The binder covers a patch of small nuclear ribonucleoprotein E, from flatworms (Platyhelminthes), where a helix lies beside several strands and their loops. The patch mixes aromatic and aliphatic side chains with charged ones.

Target sequence: MIRRAFSHITRIDFHSVYRVYQSKARVQIWLYEQTNLRIEGIIIGFDEYMNLVLGDACERHMKSGAKRPLGRILLKGETITLVQAC

The binder is a nanobody, numbered sequentially along its chain rather than by an antibody scheme.

Starting sequence: QVQLVESGGGLVQAGGSLRLSCAASGFTFSSYIMGWYRQAPGKQRELVAAITGRSNTQYADFVEGRFTISRGNAKNTVYLQMNSLSVEDTAVYYCATSRFIGPADEWDYWGQGTQVTVSS

Predicted structure:
């Protein structure tokens, strides 16, 4: 199976994160060295180090599809592999 | 105590220019994001421009290349050069600071504002 680039992959830089923030789109965030769990939420704040404040955040288990609400969280930029618009 | 003091507002004819300044004190200026917001009567505050401690900049779409945000870290001052002004730019302009870019109500500190009035 060929793994393809995602159509709404956002490059992790200040300008690109700002555009996603402006759109108010819900995103799915892929975590470094974590394939079974992703974070979903709406970006409501960010800094130049790509730390993200997420609102209405949740954990999404990829095998089961289960969702665990987290509310408002800070996600450290160093843990993020990529940001995908839902 | 944090203080943000805007200056440089005033009355200007359409097509003209103004330079706003915001003098900051009471915090580590170089590590904070600085922003300019504006608010016209009956409207919500809207971000005009932001500049990070490392001088990355972002502008609202309505700026359309007419404004430039800059910062002088040695002088603890942020600037907004506004060119090609139109009557729609008439508003109170606020300096603000935050650790994060986010909604207006999440910014940490605000100045008192400076009035910009553009006549036709």
């Amino acid at each position: 199976m060929i793994r393809r680039a995602f159509s709404h992959i956002t490059r992790i830089d200040f300008h690109s994160v700002y555009r996603v923030y402006q759109s108010k789109a819900r995103v799915q965030i892929w975590l470094y060295e974590q394939t079974n769990l992703r974070i979903e939420g709406i970006i409501i704040g960010f800094d130049e180090y790509m730390n993200l404040v997420l609102g209405d955040a949740c954990e999404r288990h990829m095998k089961s599809g289960a969702k665990r609400p987290l509310g408002r969280i800070l996600l450290k930029g160093e843990t993020i592999t990529l940001v995908q618009a839902c | 105590q944090v203080q943000l003091v805007e200056s440089g507002g005033g009355l200007v004819q359409a097509g003209g220019s103004l330079r706003l300044s915001c003098a900051a004190s009471g915090f580590t200026f170089s590590s904070y994001i600085m922003g300019w917001y504006r608010q016209a009567p009956g409207k919500q505050r809207e971000l005009v421009a932001a500049i990070t401690g490392r001088s990355n900049t972002q502008y609202a779409d309505f700026v359309e290349g007419r404004f430039t945000i800059s910062r002088g870290n040695a002088k603890n001052t942020v600037y907004l050069q506004m060119n090609s002004l139109s009557v729609e730019d008439t508003a109170v302009y606020y300096c603000a600071t935050s650790r994060f870019i986010g909604p207006a109500d999440e910014w940490d500190y605000w100045g008192q504002g400076t009035q910009v009035t553009v006549s036709s």

All structures and binding effects described here are computed predictions, and none is a measurement. Each mutant is made from the best design so far, called the parent, and compared with it.

## R54K

What happens when lysine replaces the binder's R54 in CDR2?

Prediction: The mutant comes out about level with the parent, so R54 stays. Both residues rest against target E48 and hydrogen-bond to it through the backbone. Lysine also reaches target Y49, while binder framework residue L47 leaves target Y18. Keeping the charge and the backbone bond probably explains the similar result.

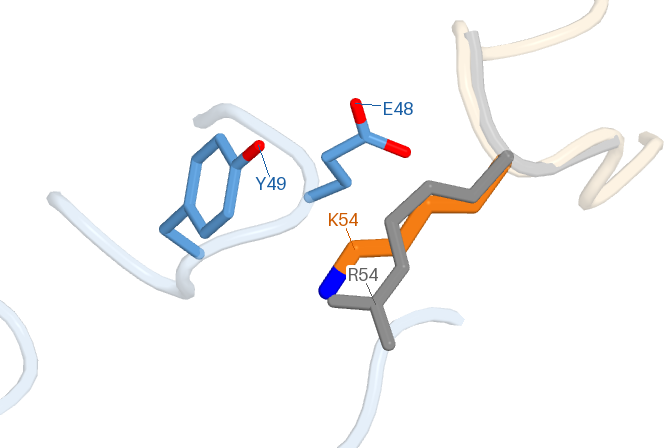
R54K beside target E48 and Y49, with the old side chain in gray, the new one in orange and target residues in blue. The close-ups each come from a single predicted structure, whose polar contacts are dashed; some don't hold up in repeat predictions, and the text doesn't count them.

## I101G

How does the binder fare with glycine in place of I101 in CDR3?

Prediction: The calculation disfavors it, and I101 stays. Isoleucine nestles against target F14, Y18 and F46, and its backbone hydrogen-bonds to that of F46. The mutant cannot be placed reliably on the target. Glycine presumably leaves those rings uncovered and loosens the loop.

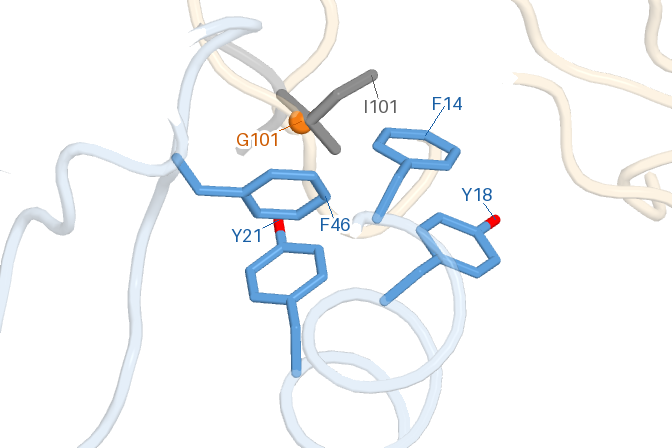
I101G with target F14, Y18, Y21 and F46.

## N56R

What does arginine do in place of the binder's N56 in CDR2?

Prediction: N56R comes out ahead and becomes the parent. Old and new side chains both lie against target F14, so the contacts do not explain the gain.

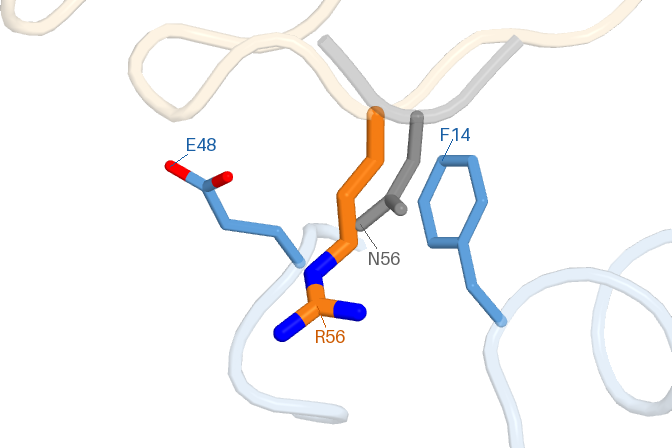
N56R with target F14 and E48.

## E106L

What follows when the binder's E106, in CDR3, becomes leucine?

Prediction: This mutant falls far behind and is dropped. Glutamate forms a salt bridge with target R72, whereas the leucine mutant has no dependable modelled position. A greasy side chain is plausibly a poor neighbor for that charged group.

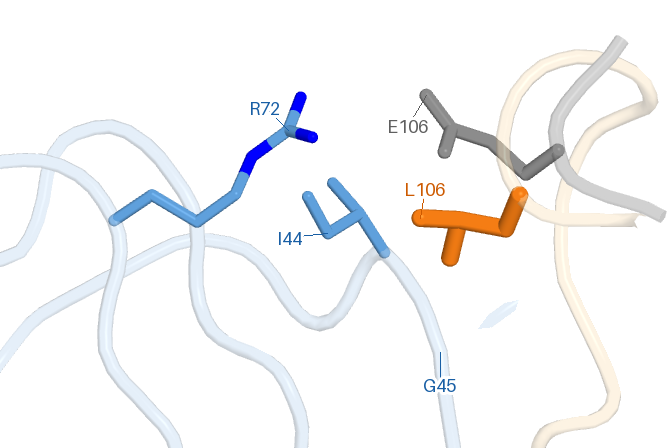
E106L with target I44, G45 and R72.

## P103E

How does glutamate compare with the binder's P103 in CDR3?

Prediction: The substitution is strongly disfavored, and proline remains. P103 leans on the ring of target Y21, but the mutant's placement is too uncertain to interpret. Proline may supply both a nonpolar surface and a loop shape that flexible, charged glutamate cannot.

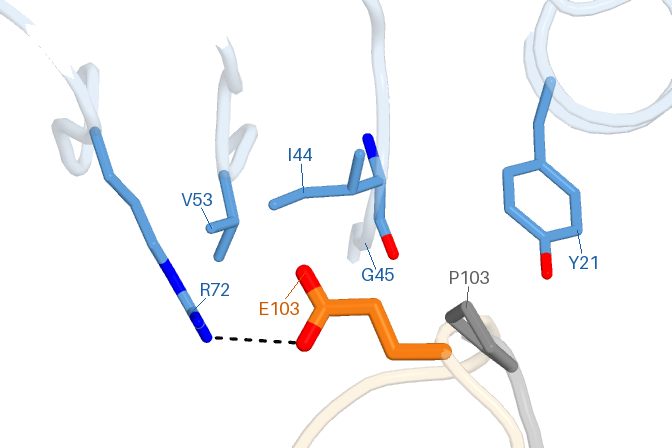
P103E with target Y21, I44, G45, V53 and R72.

## Q58I

What is the effect of isoleucine at the binder's Q58 in CDR2?

Prediction: Q58I comes out far ahead and joins N56R in the parent. Glutamine touches target F14 and Y18 and hydrogen-bonds to target H15. Isoleucine keeps both ring contacts without the bond, and binder I101 loses touch with Y18. The likely lesson is that this aromatic face of the helix suits a hydrophobic partner well enough to outweigh a hydrogen bond.

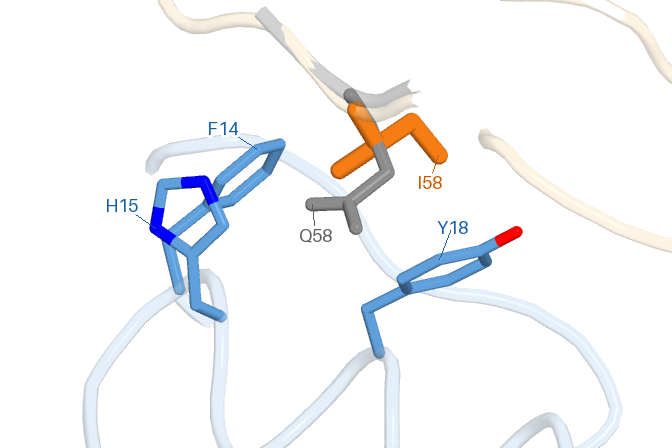
Q58I with target F14, H15 and Y18.

## E106D

What if the binder's E106 is shortened to aspartate?

Prediction: There is little change, and the parent keeps E106. The salt bridge to target R72 gives way to glancing contact with R72 and target I44. A fully formed bridge therefore seems dispensable, at least when the side chain stays polar.

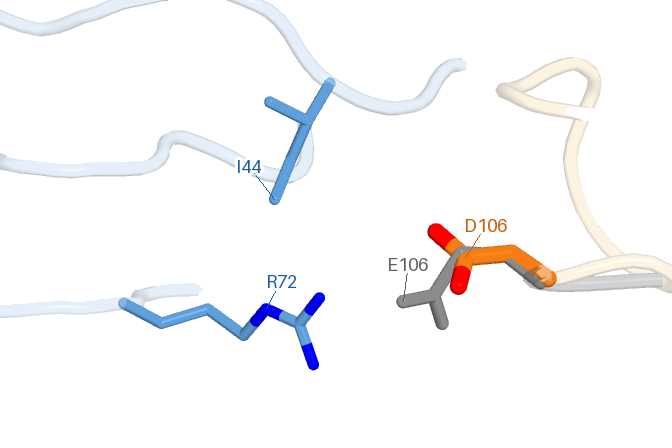
E106D with target I44 and R72.

## I101N

How does asparagine fare at the binder's I101 in CDR3?

Prediction: It lands far behind the parent and is discarded. Asparagine keeps the backbone pairing and contact with target F46, and even adds a hydrogen bond to that residue's backbone. However, contact with target F14 disappears, as does that between binder I33 and target D47. An extra bond apparently cannot replace hydrophobic bulk among these rings.

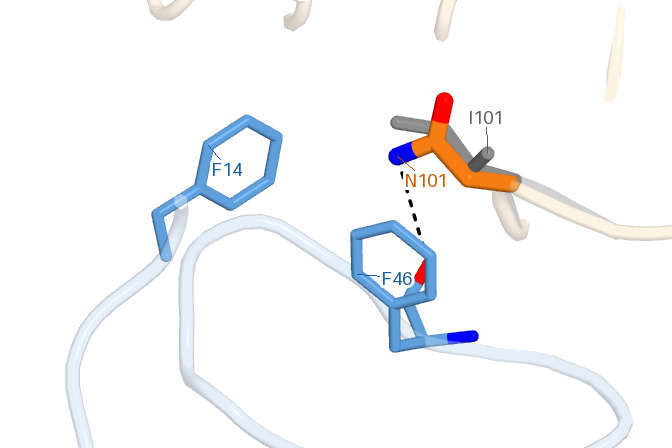
I101N with target F14 and F46.

## G102D

What happens when the binder's G102, in CDR3, becomes aspartate?

Prediction: The calculation heavily disfavors G102D, so it is not kept. Glycine's backbone hydrogen-bonds to target Y21, and no trustworthy arrangement emerges for the mutant. A charge held so close to the backbone may be hard to accommodate here.

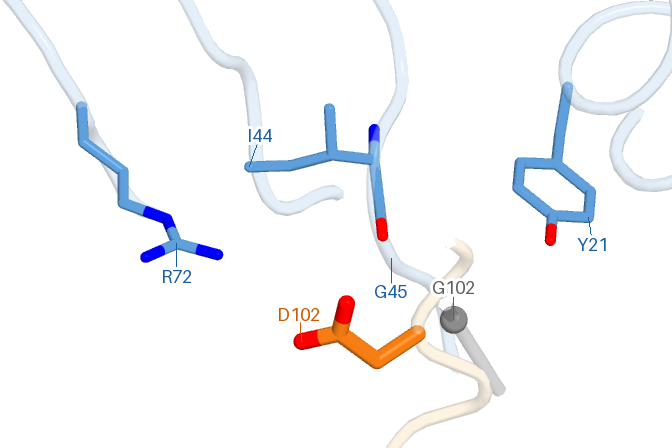
G102D with target Y21, I44, G45 and R72.

## T57S

What comes of trimming the binder's T57, in CDR2, to serine?

Prediction: The two designs are roughly tied, and T57 stays. Both residues hydrogen-bond to target H15 through the backbone, which should not need threonine's methyl group. A new backbone bond from binder Y59 to target Y18 brings no evident advantage.

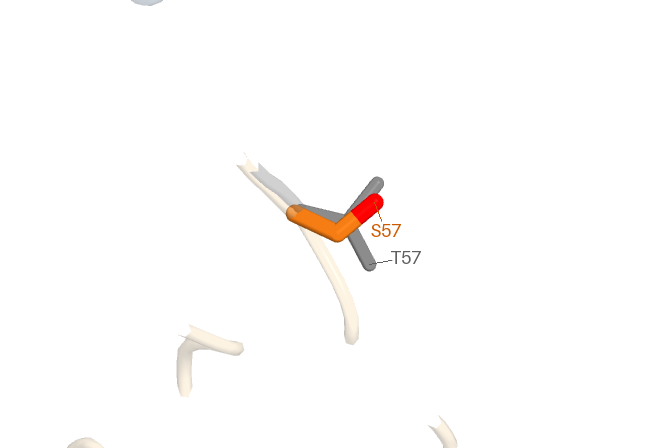
T57S, with no target residue near enough to be drawn.

## I33Y

How does the design respond to tyrosine at the binder's I33 in CDR1?

Prediction: Neither design is clearly favored, so the parent stands. Tyrosine keeps isoleucine's contact with target D47 and reaches target E48, hydrogen-bonding to its side chain and backbone. Binder Y59 also gains a backbone bond to target Y18. Meanwhile, binder F100 loses contact with target F46, D47 and V53, so gains and losses may cancel.

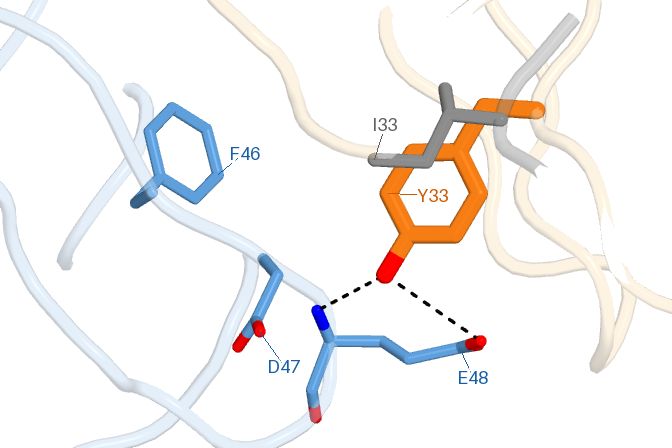
I33Y with target F46, D47 and E48.

## T52L

What does leucine do in place of the binder's T52 in CDR2?

Prediction: T52L comes out far behind and is set aside. Threonine touches target F14 and E48 and hydrogen-bonds to E48. Leucine touches both, plus target D47, but cannot form the bond. Binder R54 also loses its hold on E48, and binder I33 leaves D47, although binder L47 meets target Y18. A larger side chain without a hydroxyl seems to disrupt the network around E48.

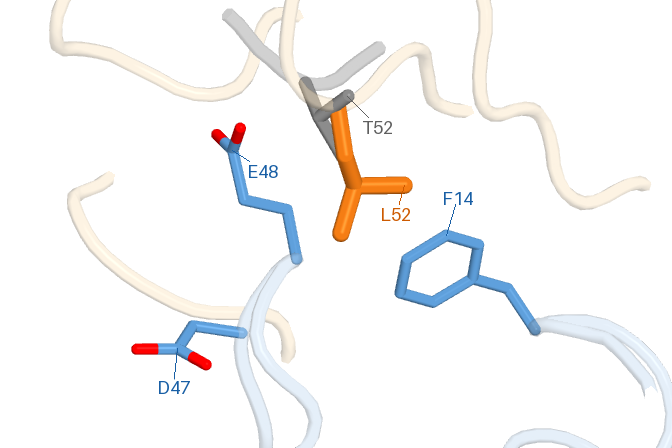
T52L with target F14, D47 and E48.

## T52S

What about serine at the same binder position?

Prediction: Serine is disfavored, and T52 remains. The contacts with target F14 and E48 persist, including the hydrogen bond, and binder L47 gains contact with target Y18. These contacts do not explain the setback, though threonine's methyl group may improve the fit or orient the hydroxyl.

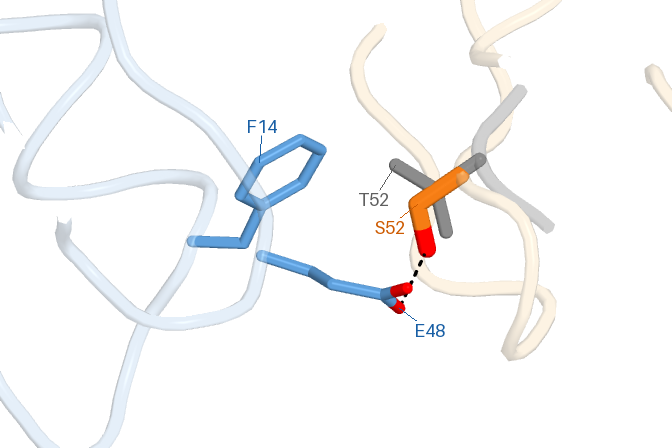
T52S with target F14 and E48.

## G102Q

How does glutamine fare at the binder's G102 in CDR3?

Prediction: The calculation favors G102Q, which is carried into the parent. Glycine's backbone bond to target Y21 is replaced by faint contacts with target Y21, I44 and G45. Binder I101 trades target F14 for Y18, and binder I33 leaves target D47. None of this clearly accounts for the gain. Glutamine's neutrality and longer reach may explain why it fits where aspartate does not.

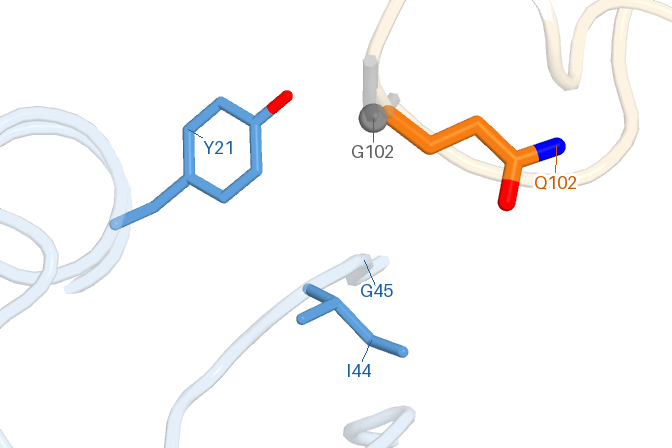
G102Q with target Y21, I44 and G45.

## I101L

What changes when the binder's I101 becomes its isomer, leucine?

Prediction: The mutant comes out behind, so isoleucine stays. Both residues sit against target Y18 and F46 and pair with the backbone of F46. Nearby, binder Q102 gains a backbone bond to target Y21, while binder F100 loses contact with target G45. Side-chain shape appears to matter as well as hydrophobicity, perhaps by setting the loop's position.

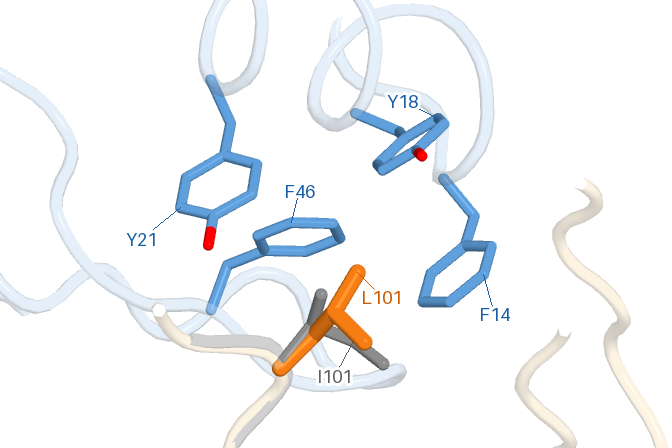
I101L with target F14, Y18, Y21 and F46.

## T52I

How does isoleucine, branched like threonine, compare with the binder's T52?

Prediction: It is strongly disfavored and goes no further. Isoleucine still touches target F14 and E48, but the hydrogen bond is gone. Binder R54 loses its backbone bond to E48 and its contacts with target E48 and Y49, while binder I101 gains target Y21. As with leucine, trading the hydroxyl for bulk seems to unsettle the neighboring loop.

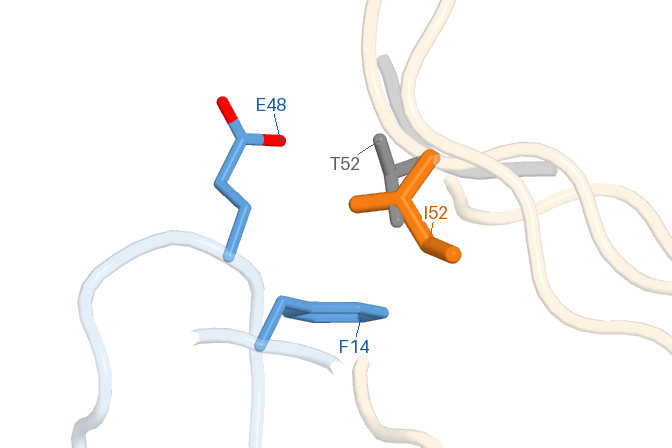
T52I with target F14 and E48.

## E106Q

What if neutral glutamine replaces the binder's E106 in CDR3?

Prediction: The result is about even, and E106 is retained. Glutamine only grazes target R72, where glutamate forms a salt bridge. Taken with aspartate and leucine, this suggests that polarity matters more here than charge.

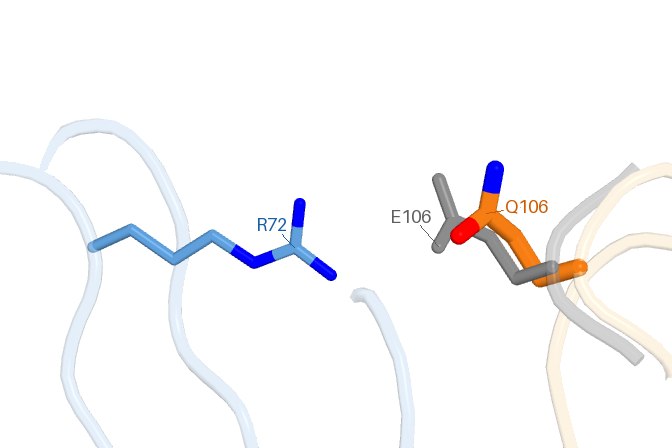
E106Q with target R72.

## R56S

What is the effect of serine at the binder's R56 in CDR2?

Prediction: Serine keeps pace with the parent, which stays unchanged. Both residues contact target F14. Binder T57 gains a backbone bond to target H15, and binder F100 leaves target G45. Arginine's earlier advantage over asparagine is thus hard to attribute to its charge or length.

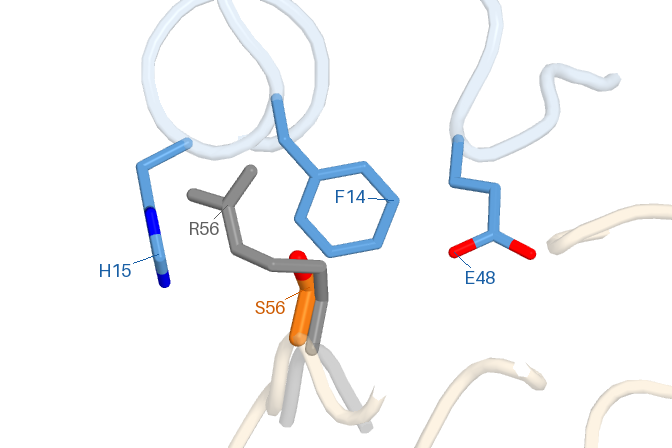
R56S with target F14, H15 and E48.

## T57L

What happens with leucine at the binder's T57 in CDR2?

Prediction: The calculation shows no real preference, and T57 stays. Either residue merely brushes target F14 and H15. As with serine, the side chain seems to contribute little to the interface.

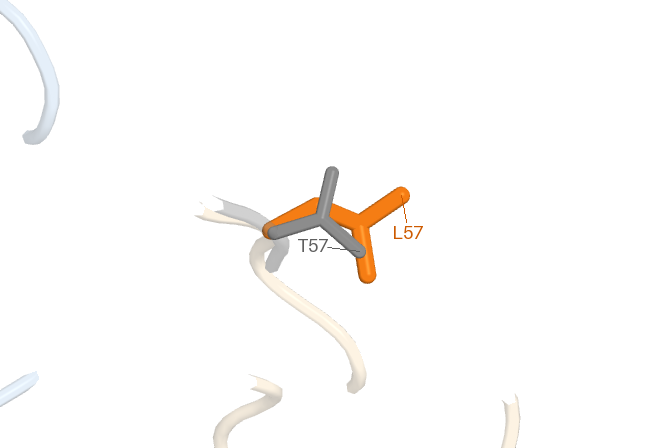
T57L, with no target residue close enough to appear.

## The resulting design

The best design overall carries N56R, Q58I and G102Q. It comes out far ahead of the starting nanobody in the prediction, and its interface is modelled with confidence.

Final sequence: QVQLVESGGGLVQAGGSLRLSCAASGFTFSSYIMGWYRQAPGKQRELVAAITGRSRTIYADFVEGRFTISRGNAKNTVYLQMNSLSVEDTAVYYCATSRFIQPADEWDYWGQGTQVTVSS

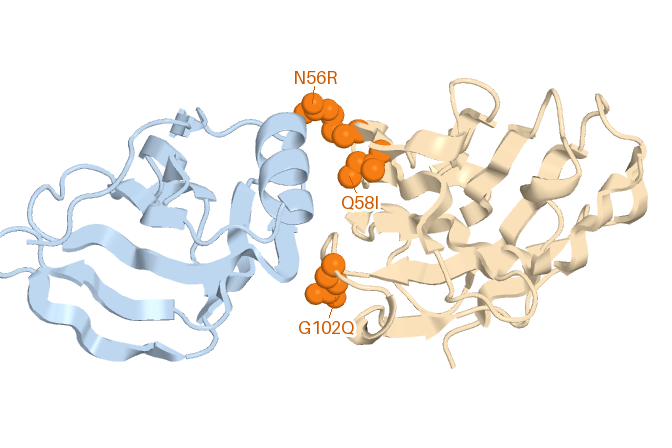
The whole final complex, with the target in pale blue, the binder in pale orange and side chains that differ from the start as orange spheres.

## What this target wants from a binder

The predictions favor hydrophobic side chains against the target's aromatic residues. Binder I58, the largest single gain, covers target F14 and Y18. Binder I101 meets target Y18 and F46 and pairs with the F46 backbone, and it is preferred over leucine, glycine and especially asparagine. Binder P103 rests on target Y21. Binder F100 spans target G45, F46, D47, V53 and L74, although no substitution tests it.

At the target's charged residues, the predictions favor polar partners. Target E48 is held by binder T52, G53 and R54. Threonine is preferred at 52, even over serine, while arginine or lysine serves at 54. Opposite target R72, binder position 106 accepts glutamate, aspartate or glutamine.

Elsewhere on the binder, glutamine is favored at 102, arginine and serine fare alike at 56, and position 57 tolerates both substitutions tried. The calculations argue against bulky nonpolar residues at 52, leucine at 106, aspartate at 102 and glutamate at 103. They also caution against adding hydrogen bonds at the expense of hydrophobic packing, a trade that brings no predicted gain at 33 and a large loss at 101.